Client: The target is a DUF5615 domain-containing protein from Hyphomonadaceae.

Target sequence: MFLIDENLSWRLVRLIEQEFPDCRHLSSCGLMTARDEDVWAYAKANGFVLLSKDDDMQELVERHGAPPKLVWLKLGNVSTSQIAQVMLSRANDIRDFLQSPSGQLLVLD

Starting nanobody: QVQLQESGGGLVQAGGSLRLSCAASGSIDSDDAMGWYRQAPGKEREFVAAIDYDGDTHYADSVKGRFTISRDNAKNTVYLQMNSLKPEDTAVYYCAVEDPDTDEVAYWGQGTQVTVSS

Consultant: All structures and binding outcomes here are computed predictions, not laboratory measurements.

Client: In the binder, Thr57 grazes target Trp10, while the backbones of Tyr59 and Pro100 hydrogen-bond to target Ser28 and Ser9, respectively. Is T57A+Y59H+P100E predicted to improve on the starting design?

Consultant: No, it is a predicted step backward, so the starting design remains the parent, the one to build on. No reliable pose emerges, and no single mutation can be blamed.

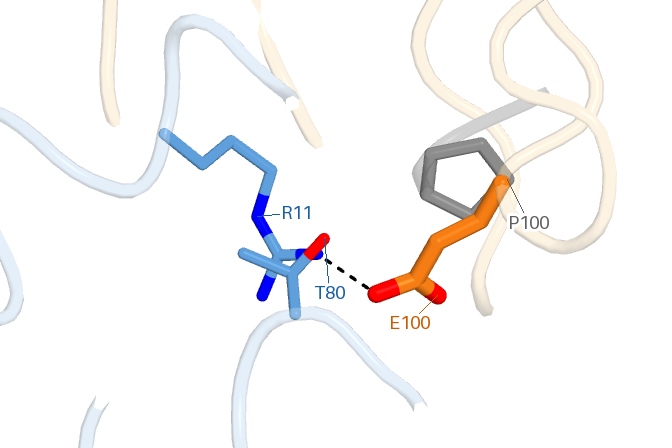
P100E is shown near target Arg11 and Thr80, with the old side chain gray, the new one orange and target residues blue. Dashes in these pictures mark polar contacts in a single prediction; the discussion ignores those that don't recur across predictions.

Client: Binder Ala50 rests against target Trp10, binder Tyr59 bonds to target Ser28, and binder Asp101 contacts target Ser79 and Thr80. Evaluate A50E+Y59N+D101E: better binder, worse or equivalent?

Consultant: A far worse binder in the prediction, with no dependable pose. A charge crowded against the tryptophan could be costly, but that mutation is not isolated.

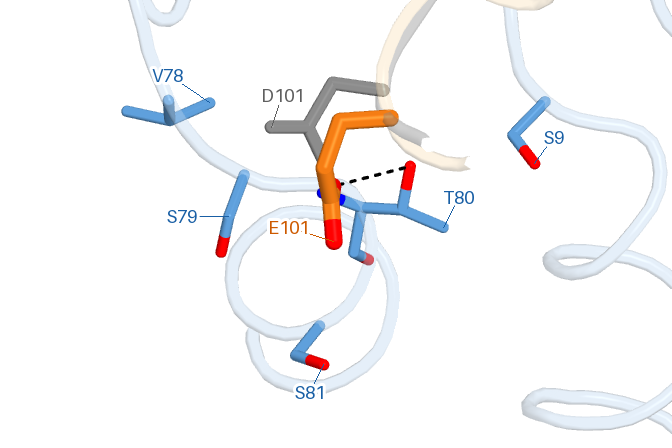
D101E is shown with target Ser9, Val78, Ser79, Thr80 and Ser81.

Client: Binder Asp56 skims target Trp10 and Arg14, and binder Thr102 skims target Glu6 and Asn7. True or false: D56T+T102K would outperform the parent.

Consultant: False, the two are predicted to tie, and the parent stays. Thr56 leans on target Arg14, Lys102 finds no lasting partner, and binder Asp103 stops packing against target Ser9.

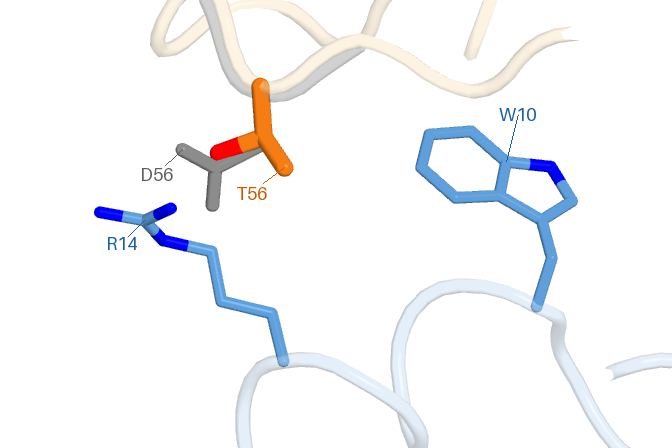
D56T is shown with target Trp10 and Arg14.

Client: Binder Ala33, in CDR1, brushes target Trp10, and binder Thr102 brushes target Glu6 and Asn7. How does A33T+T102V affect the favorability of binding?

Consultant: It is predicted to drop sharply, leaving no trustworthy pose. Without contacts to inspect, the cause stays open.

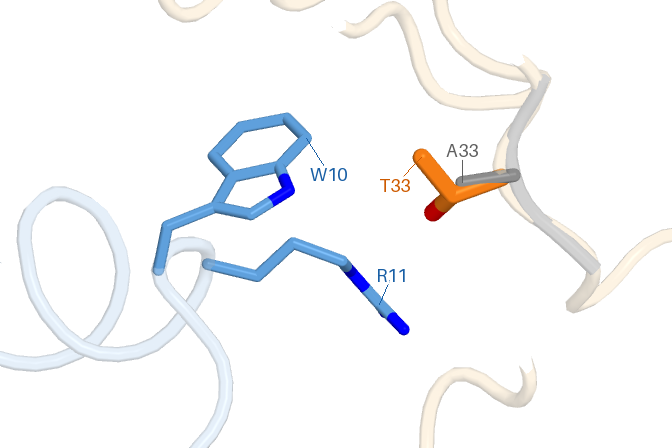
A33T is shown with target Trp10 and Arg11.

Client: Binder His58, in CDR2, lies against target Trp10 and hydrogen-bonds to target Ser27 and Ser28. Is H58N expected to be an improvement?

Consultant: No, the predictions are roughly equal, so histidine stays. Asn58 keeps the contacts with target Trp10 and Ser27, suggesting that the lost Ser28 bond is dispensable.

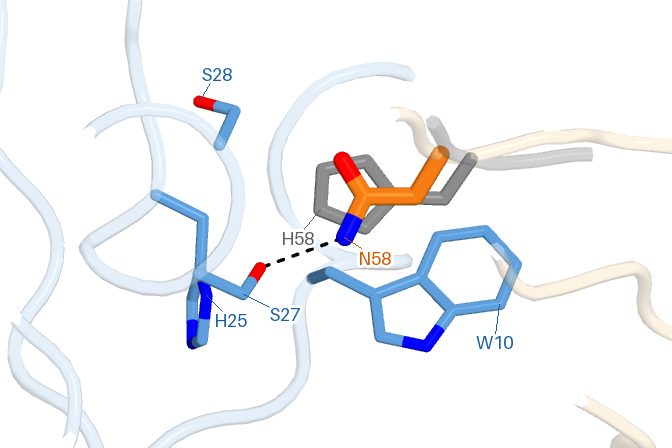
H58N is shown with target Trp10, His25, Ser27 and Ser28.

Client: Binder Thr57, in CDR2, only just reaches target Trp10. Evaluate T57W: better, worse or equivalent?

Consultant: A worse binder, as modelled. The pose is uncertain, though a bulky indole ring may simply not fit here.

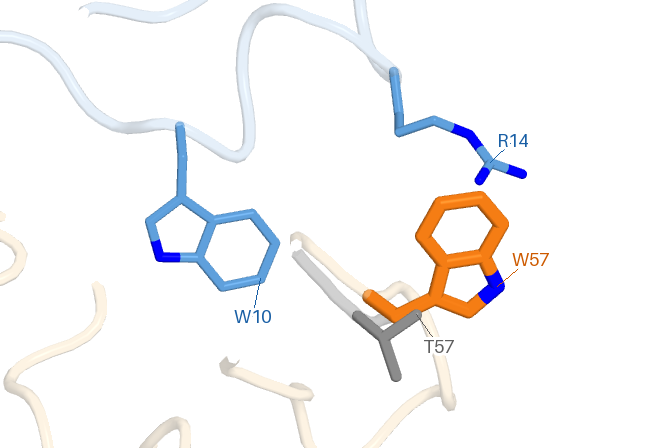
T57W is shown with target Trp10 and Arg14.

Client: Binder Asp103, in CDR3, packs against target Ser9 and Trp10, hydrogen-bonding to the serine and the tryptophan's backbone. True or false: D103N would outperform the parent.

Consultant: True, it is predicted to bind better and becomes the parent. Asn103 bonds to target His25 and the backbones of target Glu6 and Leu8. Target Arg11 gains a bond to the binder's Pro100 backbone and a salt bridge to binder Asp101. Unlike a carboxylate, an amide can donate hydrogen bonds to backbone carbonyls, which probably suits this target loop.

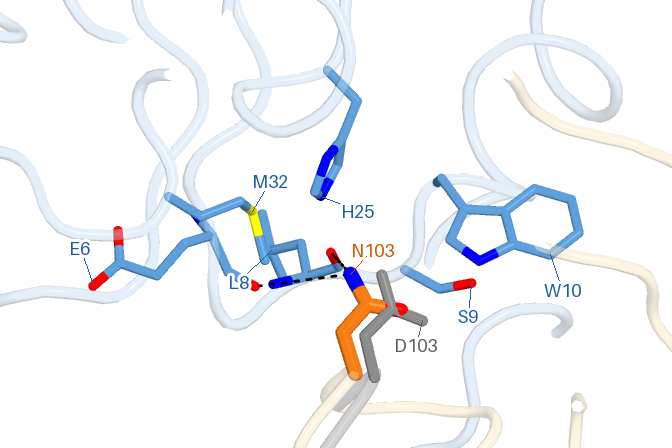
D103N is shown with target Glu6, Leu8, Ser9, Trp10, His25 and Met32.

Client: Binder Ala33 has only a glancing contact with target Trp10. How does A33D affect the favorability of binding?

Consultant: It goes up in the prediction, and the mutation is carried forward. Asp33 forms a salt bridge with target Arg11, which loses its bridge to binder Asp101. Binder Asp56 also replaces Asp52 in packing against target Trp10. The likely gain is a better-placed negative charge beside the arginine.

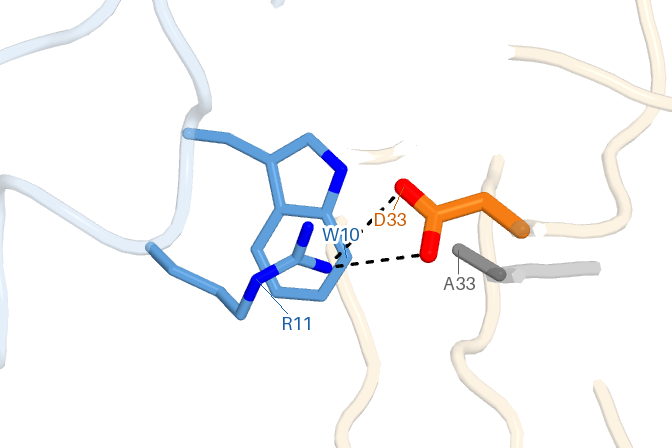
A33D is shown with target Trp10 and Arg11.

Client: Binder Asp101 rests on target Ser79 and hydrogen-bonds to the side chain and backbone of target Thr80. Binder Thr102 grazes target Glu6, Asn7 and Lys53. Is D101L+T102V predicted to be an improvement?

Consultant: No, a large step backward is predicted. Neither new residue holds a contact, and binder Pro100 loses its backbone bonds to target Ser9 and Arg11. Leucine cannot reproduce the aspartate's hydrogen bonds, which may unseat CDR3, although valine could contribute.

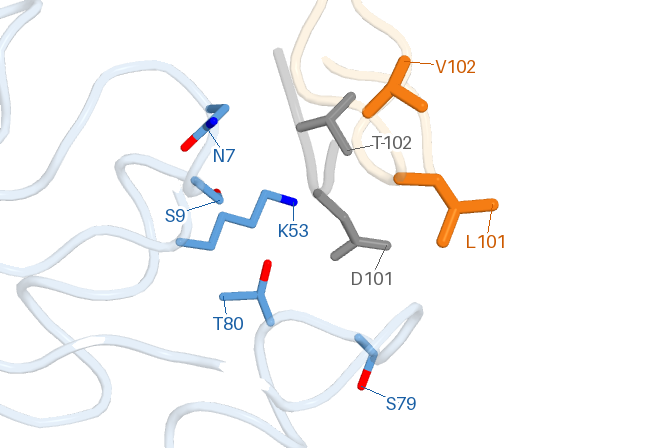
D101L+T102V is shown with target Asn7, Ser9, Lys53, Ser79 and Thr80.

Client: Binder His58 now lies against target Trp10 and bonds to target Ser27. Evaluate H58S: better, worse or equivalent?

Consultant: A far worse binder, as computed. Ser58 still touches target Trp10 but lacks the Ser27 bond. Target Ser28 loses packing with binder Asp61 and gains a bond to the binder's Tyr59 backbone. Serine may be too small to cover the tryptophan well.

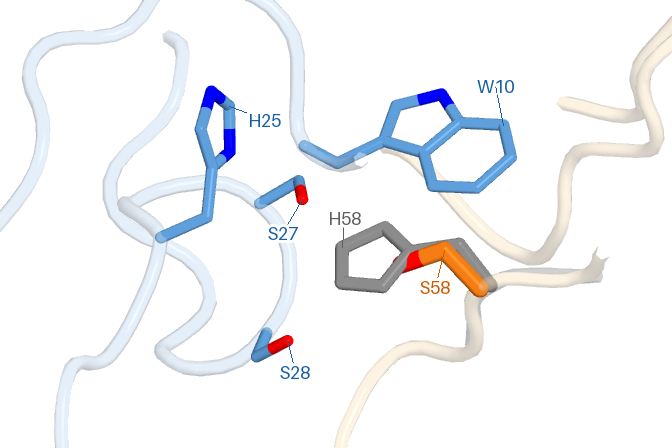
H58S is shown with target Trp10, His25, Ser27 and Ser28.

Client: Binder Asp56 touches target Trp10 and salt-bridges target Arg14, binder Glu98 has no stable contact, and the binder's Pro100 backbone bonds to target Ser9 and Arg11. True or false: D56E+E98M+P100A would outperform the parent.

Consultant: True, by prediction, and all three mutations enter the parent. Glu56 and Ala100 keep their predecessors' contacts, and Met98 makes no steady one. The contacts neither explain the gain nor single out a mutation.

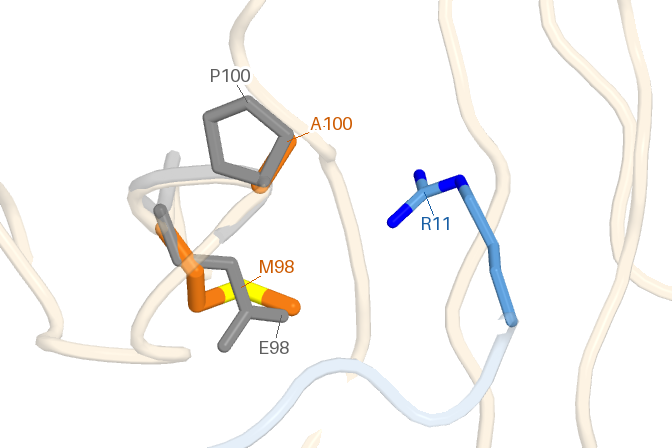
E98M+P100A is shown with target Arg11.

Client: Binder Asp101 still holds target Ser79 and Thr80. How does D101I affect the favorability of binding?

Consultant: It is predicted to fall steeply. Ile101 merely skims target Asn7, Ser9, Lys53 and Val78, and binder Ala100 loses its backbone bonds. This lone mutation suggests that the aspartate's polar grip also positions its neighbor.

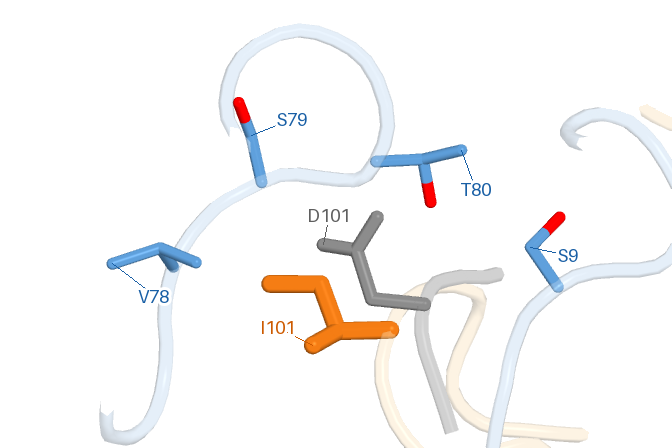
D101I is shown with target Ser9, Val78, Ser79 and Thr80.

Client: With binder His58 contacting target Trp10 and Ser27, is H58V expected to improve on the parent?

Consultant: No, predicted binding is about equal, and the parent stands. Val58 packs against target Trp10, while the Ser27 bond and binder Asp61's packing on target Ser28 disappear. The serine variant loses these too, so they cannot alone explain its result. Valine's nonpolar bulk may compensate.

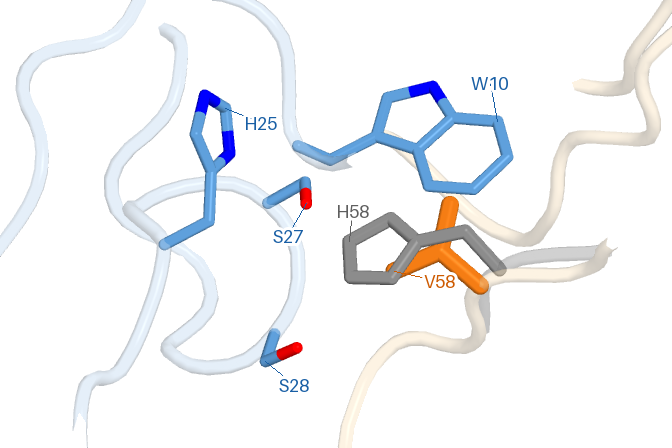
H58V is shown with target Trp10, His25, Ser27 and Ser28.

Client: In the binder, Ala100 bonds to target Ser9 and Arg11, Asp101 holds target Ser79 and Thr80, and Thr102 brushes target Glu6, Asn7 and Lys53. Evaluate A100S+D101S+T102L: better, worse or equivalent?

Consultant: A much worse binder in the prediction. Ser100 scarcely reaches target Arg11, and the other two make no lasting contact. Binder Asp52 also loses its salt bridge to that arginine. New contacts with target Trp10 and Ser28 apparently cannot offset a loosened CDR3.

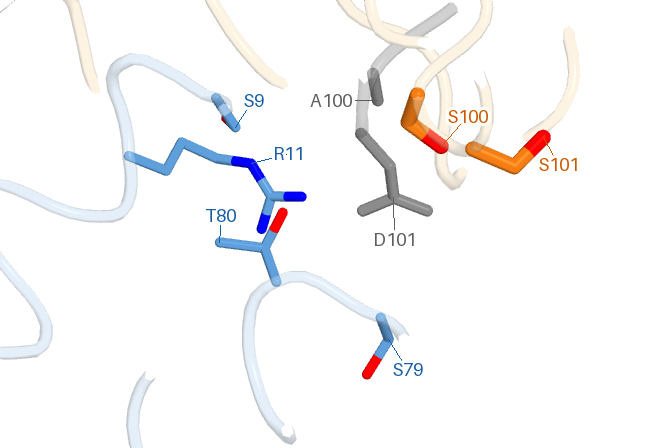
A100S+D101S is shown with target Ser9, Arg11, Ser79 and Thr80.

Client: Binder Asp101 again starts on target Ser79 and Thr80, with binder Thr102 making only its faint contacts. True or false: D101T+T102Y would outperform the parent.

Consultant: False, it is predicted to underperform by a wide margin. Thr101 just grazes target Lys53 and Asn77, and Tyr102 target Asn7 and Asn77. Binder Ala100 loses its backbone bonds. The missing aspartate is the likely cause, though tyrosine may share the blame.

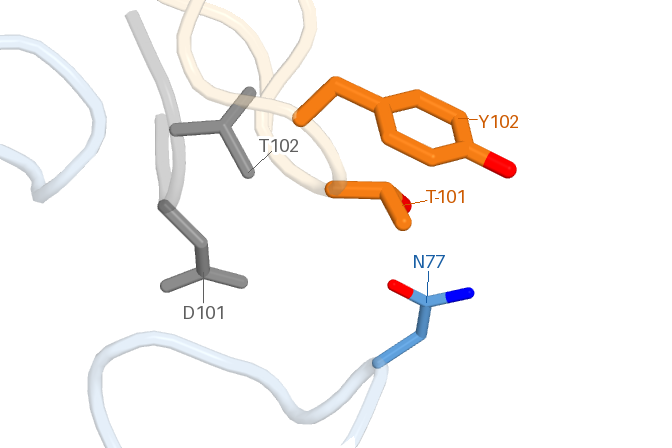
D101T+T102Y is shown with target Asn77, with the old binder laid onto the new pose.

Client: Binder Asp33 and Asp52 both salt-bridge target Arg11, and Asp33 also hydrogen-bonds to target Trp10. Binder Ala100 bonds to target Ser9 and Arg11. How does D33E+D52Y+A100S affect the favorability of binding?

Consultant: It goes far down, as computed. Glu33 contacts target Trp10, and Tyr52 lies against target Trp10 and Arg11, but the salt bridges vanish. Binder Ser100 and Asp101 lose their hold too. Packing seems a poor substitute for charge pairing here, though the mutations cannot be separated.

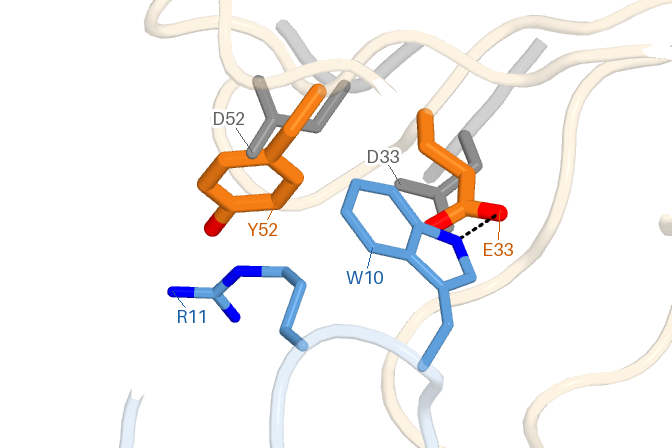
D33E+D52Y is shown with target Trp10 and Arg11.

Client: Given binder Asp101's contacts with target Ser79 and Thr80, is D101S alone predicted to be an improvement?

Consultant: No, it is a large predicted step backward. Ser101 only brushes target Lys53, and binder Ala100 loses its backbone bonds, despite added packing elsewhere on target Asn7 and Trp10. Polarity alone seems insufficient: the site probably needs the carboxylate's reach and charge.

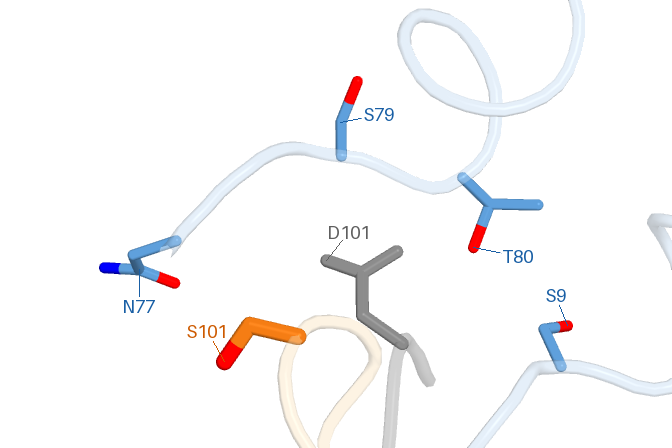
D101S is shown with target Ser9, Asn77, Ser79 and Thr80.

Client: Binder Asp32, in CDR1, has no stable target contact, and binder Thr57 grazes target Trp10. Evaluate D32Y+T57S: better, worse or equivalent?

Consultant: A better binder by prediction, so this variant becomes the parent. Tyr32 has no steady partner either, and Ser57 still grazes the tryptophan, leaving the gain unexplained by contacts.

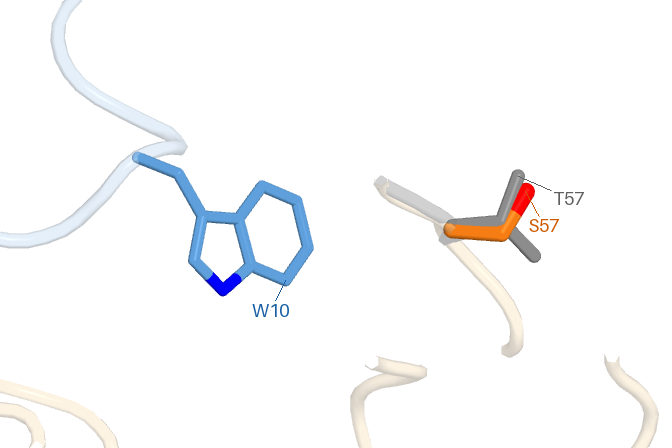
T57S is shown with target Trp10.

Client: Binder His58 still sits against target Trp10 and bonds to target Ser27. True or false: H58L would outperform the parent.

Consultant: False, it is expected to underperform. Leu58 keeps the Trp10 packing without the Ser27 bond. Target Arg11's salt bridge shifts from binder Asp52 to Asp101, and target Ser28 trades packing with binder Asp61 for a bond to the binder's Tyr59 backbone. Since valine and asparagine are tolerated, shape may matter more than hydrophobicity.

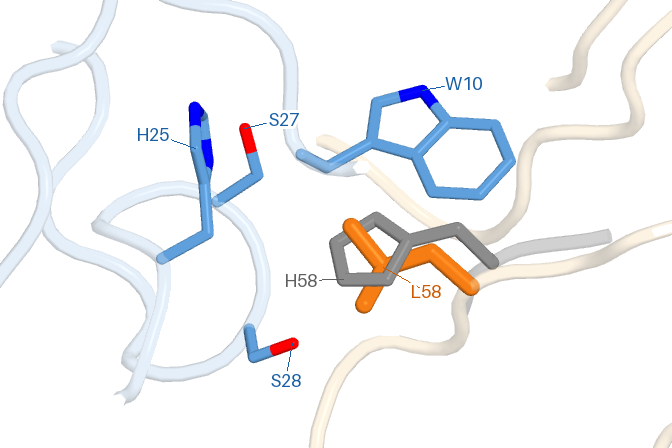
H58L is shown with target Trp10, His25, Ser27 and Ser28.

Client: Which design comes out best overall?

Consultant: The one carrying D32Y+A33D+D56E+T57S+E98M+P100A+D103N. It is predicted to bind far better than the start, with a confidently modelled interface.

Final sequence: QVQLQESGGGLVQAGGSLRLSCAASGSIDSDYDMGWYRQAPGKEREFVAAIDYDGESHYADSVKGRFTISRDNAKNTVYLQMNSLKPEDTAVYYCAVMDADTNEVAYWGQGTQVTVSS

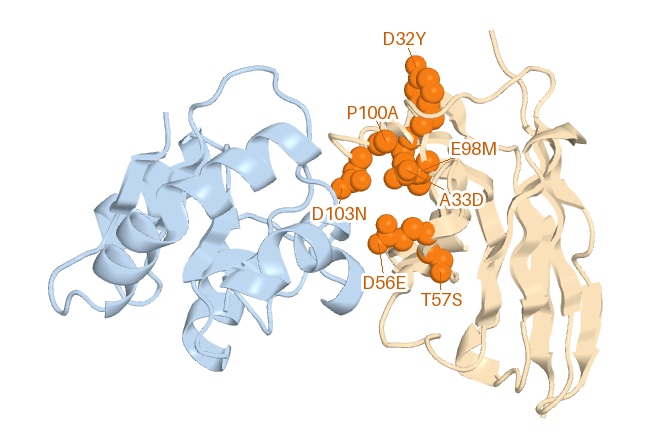
The final complex is shown with the target pale blue, the binder pale orange and side chains that differ from the start as orange spheres.

Client: What does this target want from a binder?

Consultant: The predictions favor acidic side chains facing the target's arginines: binder Asp33 and Asp52 at Arg11, binder Glu56 at Arg14, and the binder's framework Asp61 at Arg24. They also favor surrounding target Trp10 with CDR2, through binder Ala50, Asp52, Glu56 and His58. Histidine, asparagine or valine serves at position 58, while the binder's framework Phe47 covers target Ser27 and Met32.

In CDR3, they favor aspartate at 101 to hold target Ser79 and Thr80, and a neutral amide at 103 to bond with the backbone of target Glu6 and Leu8. Binder position 100 reaches target Ser9 and Arg11 through its backbone, with either proline or alanine.

The binder changes they disfavor are serine or leucine at 58, tryptophan at 57, and combinations that break the salt bridges to target Arg11. Above all, they favor keeping Asp101, since every variant that replaces it is predicted to bind far worse.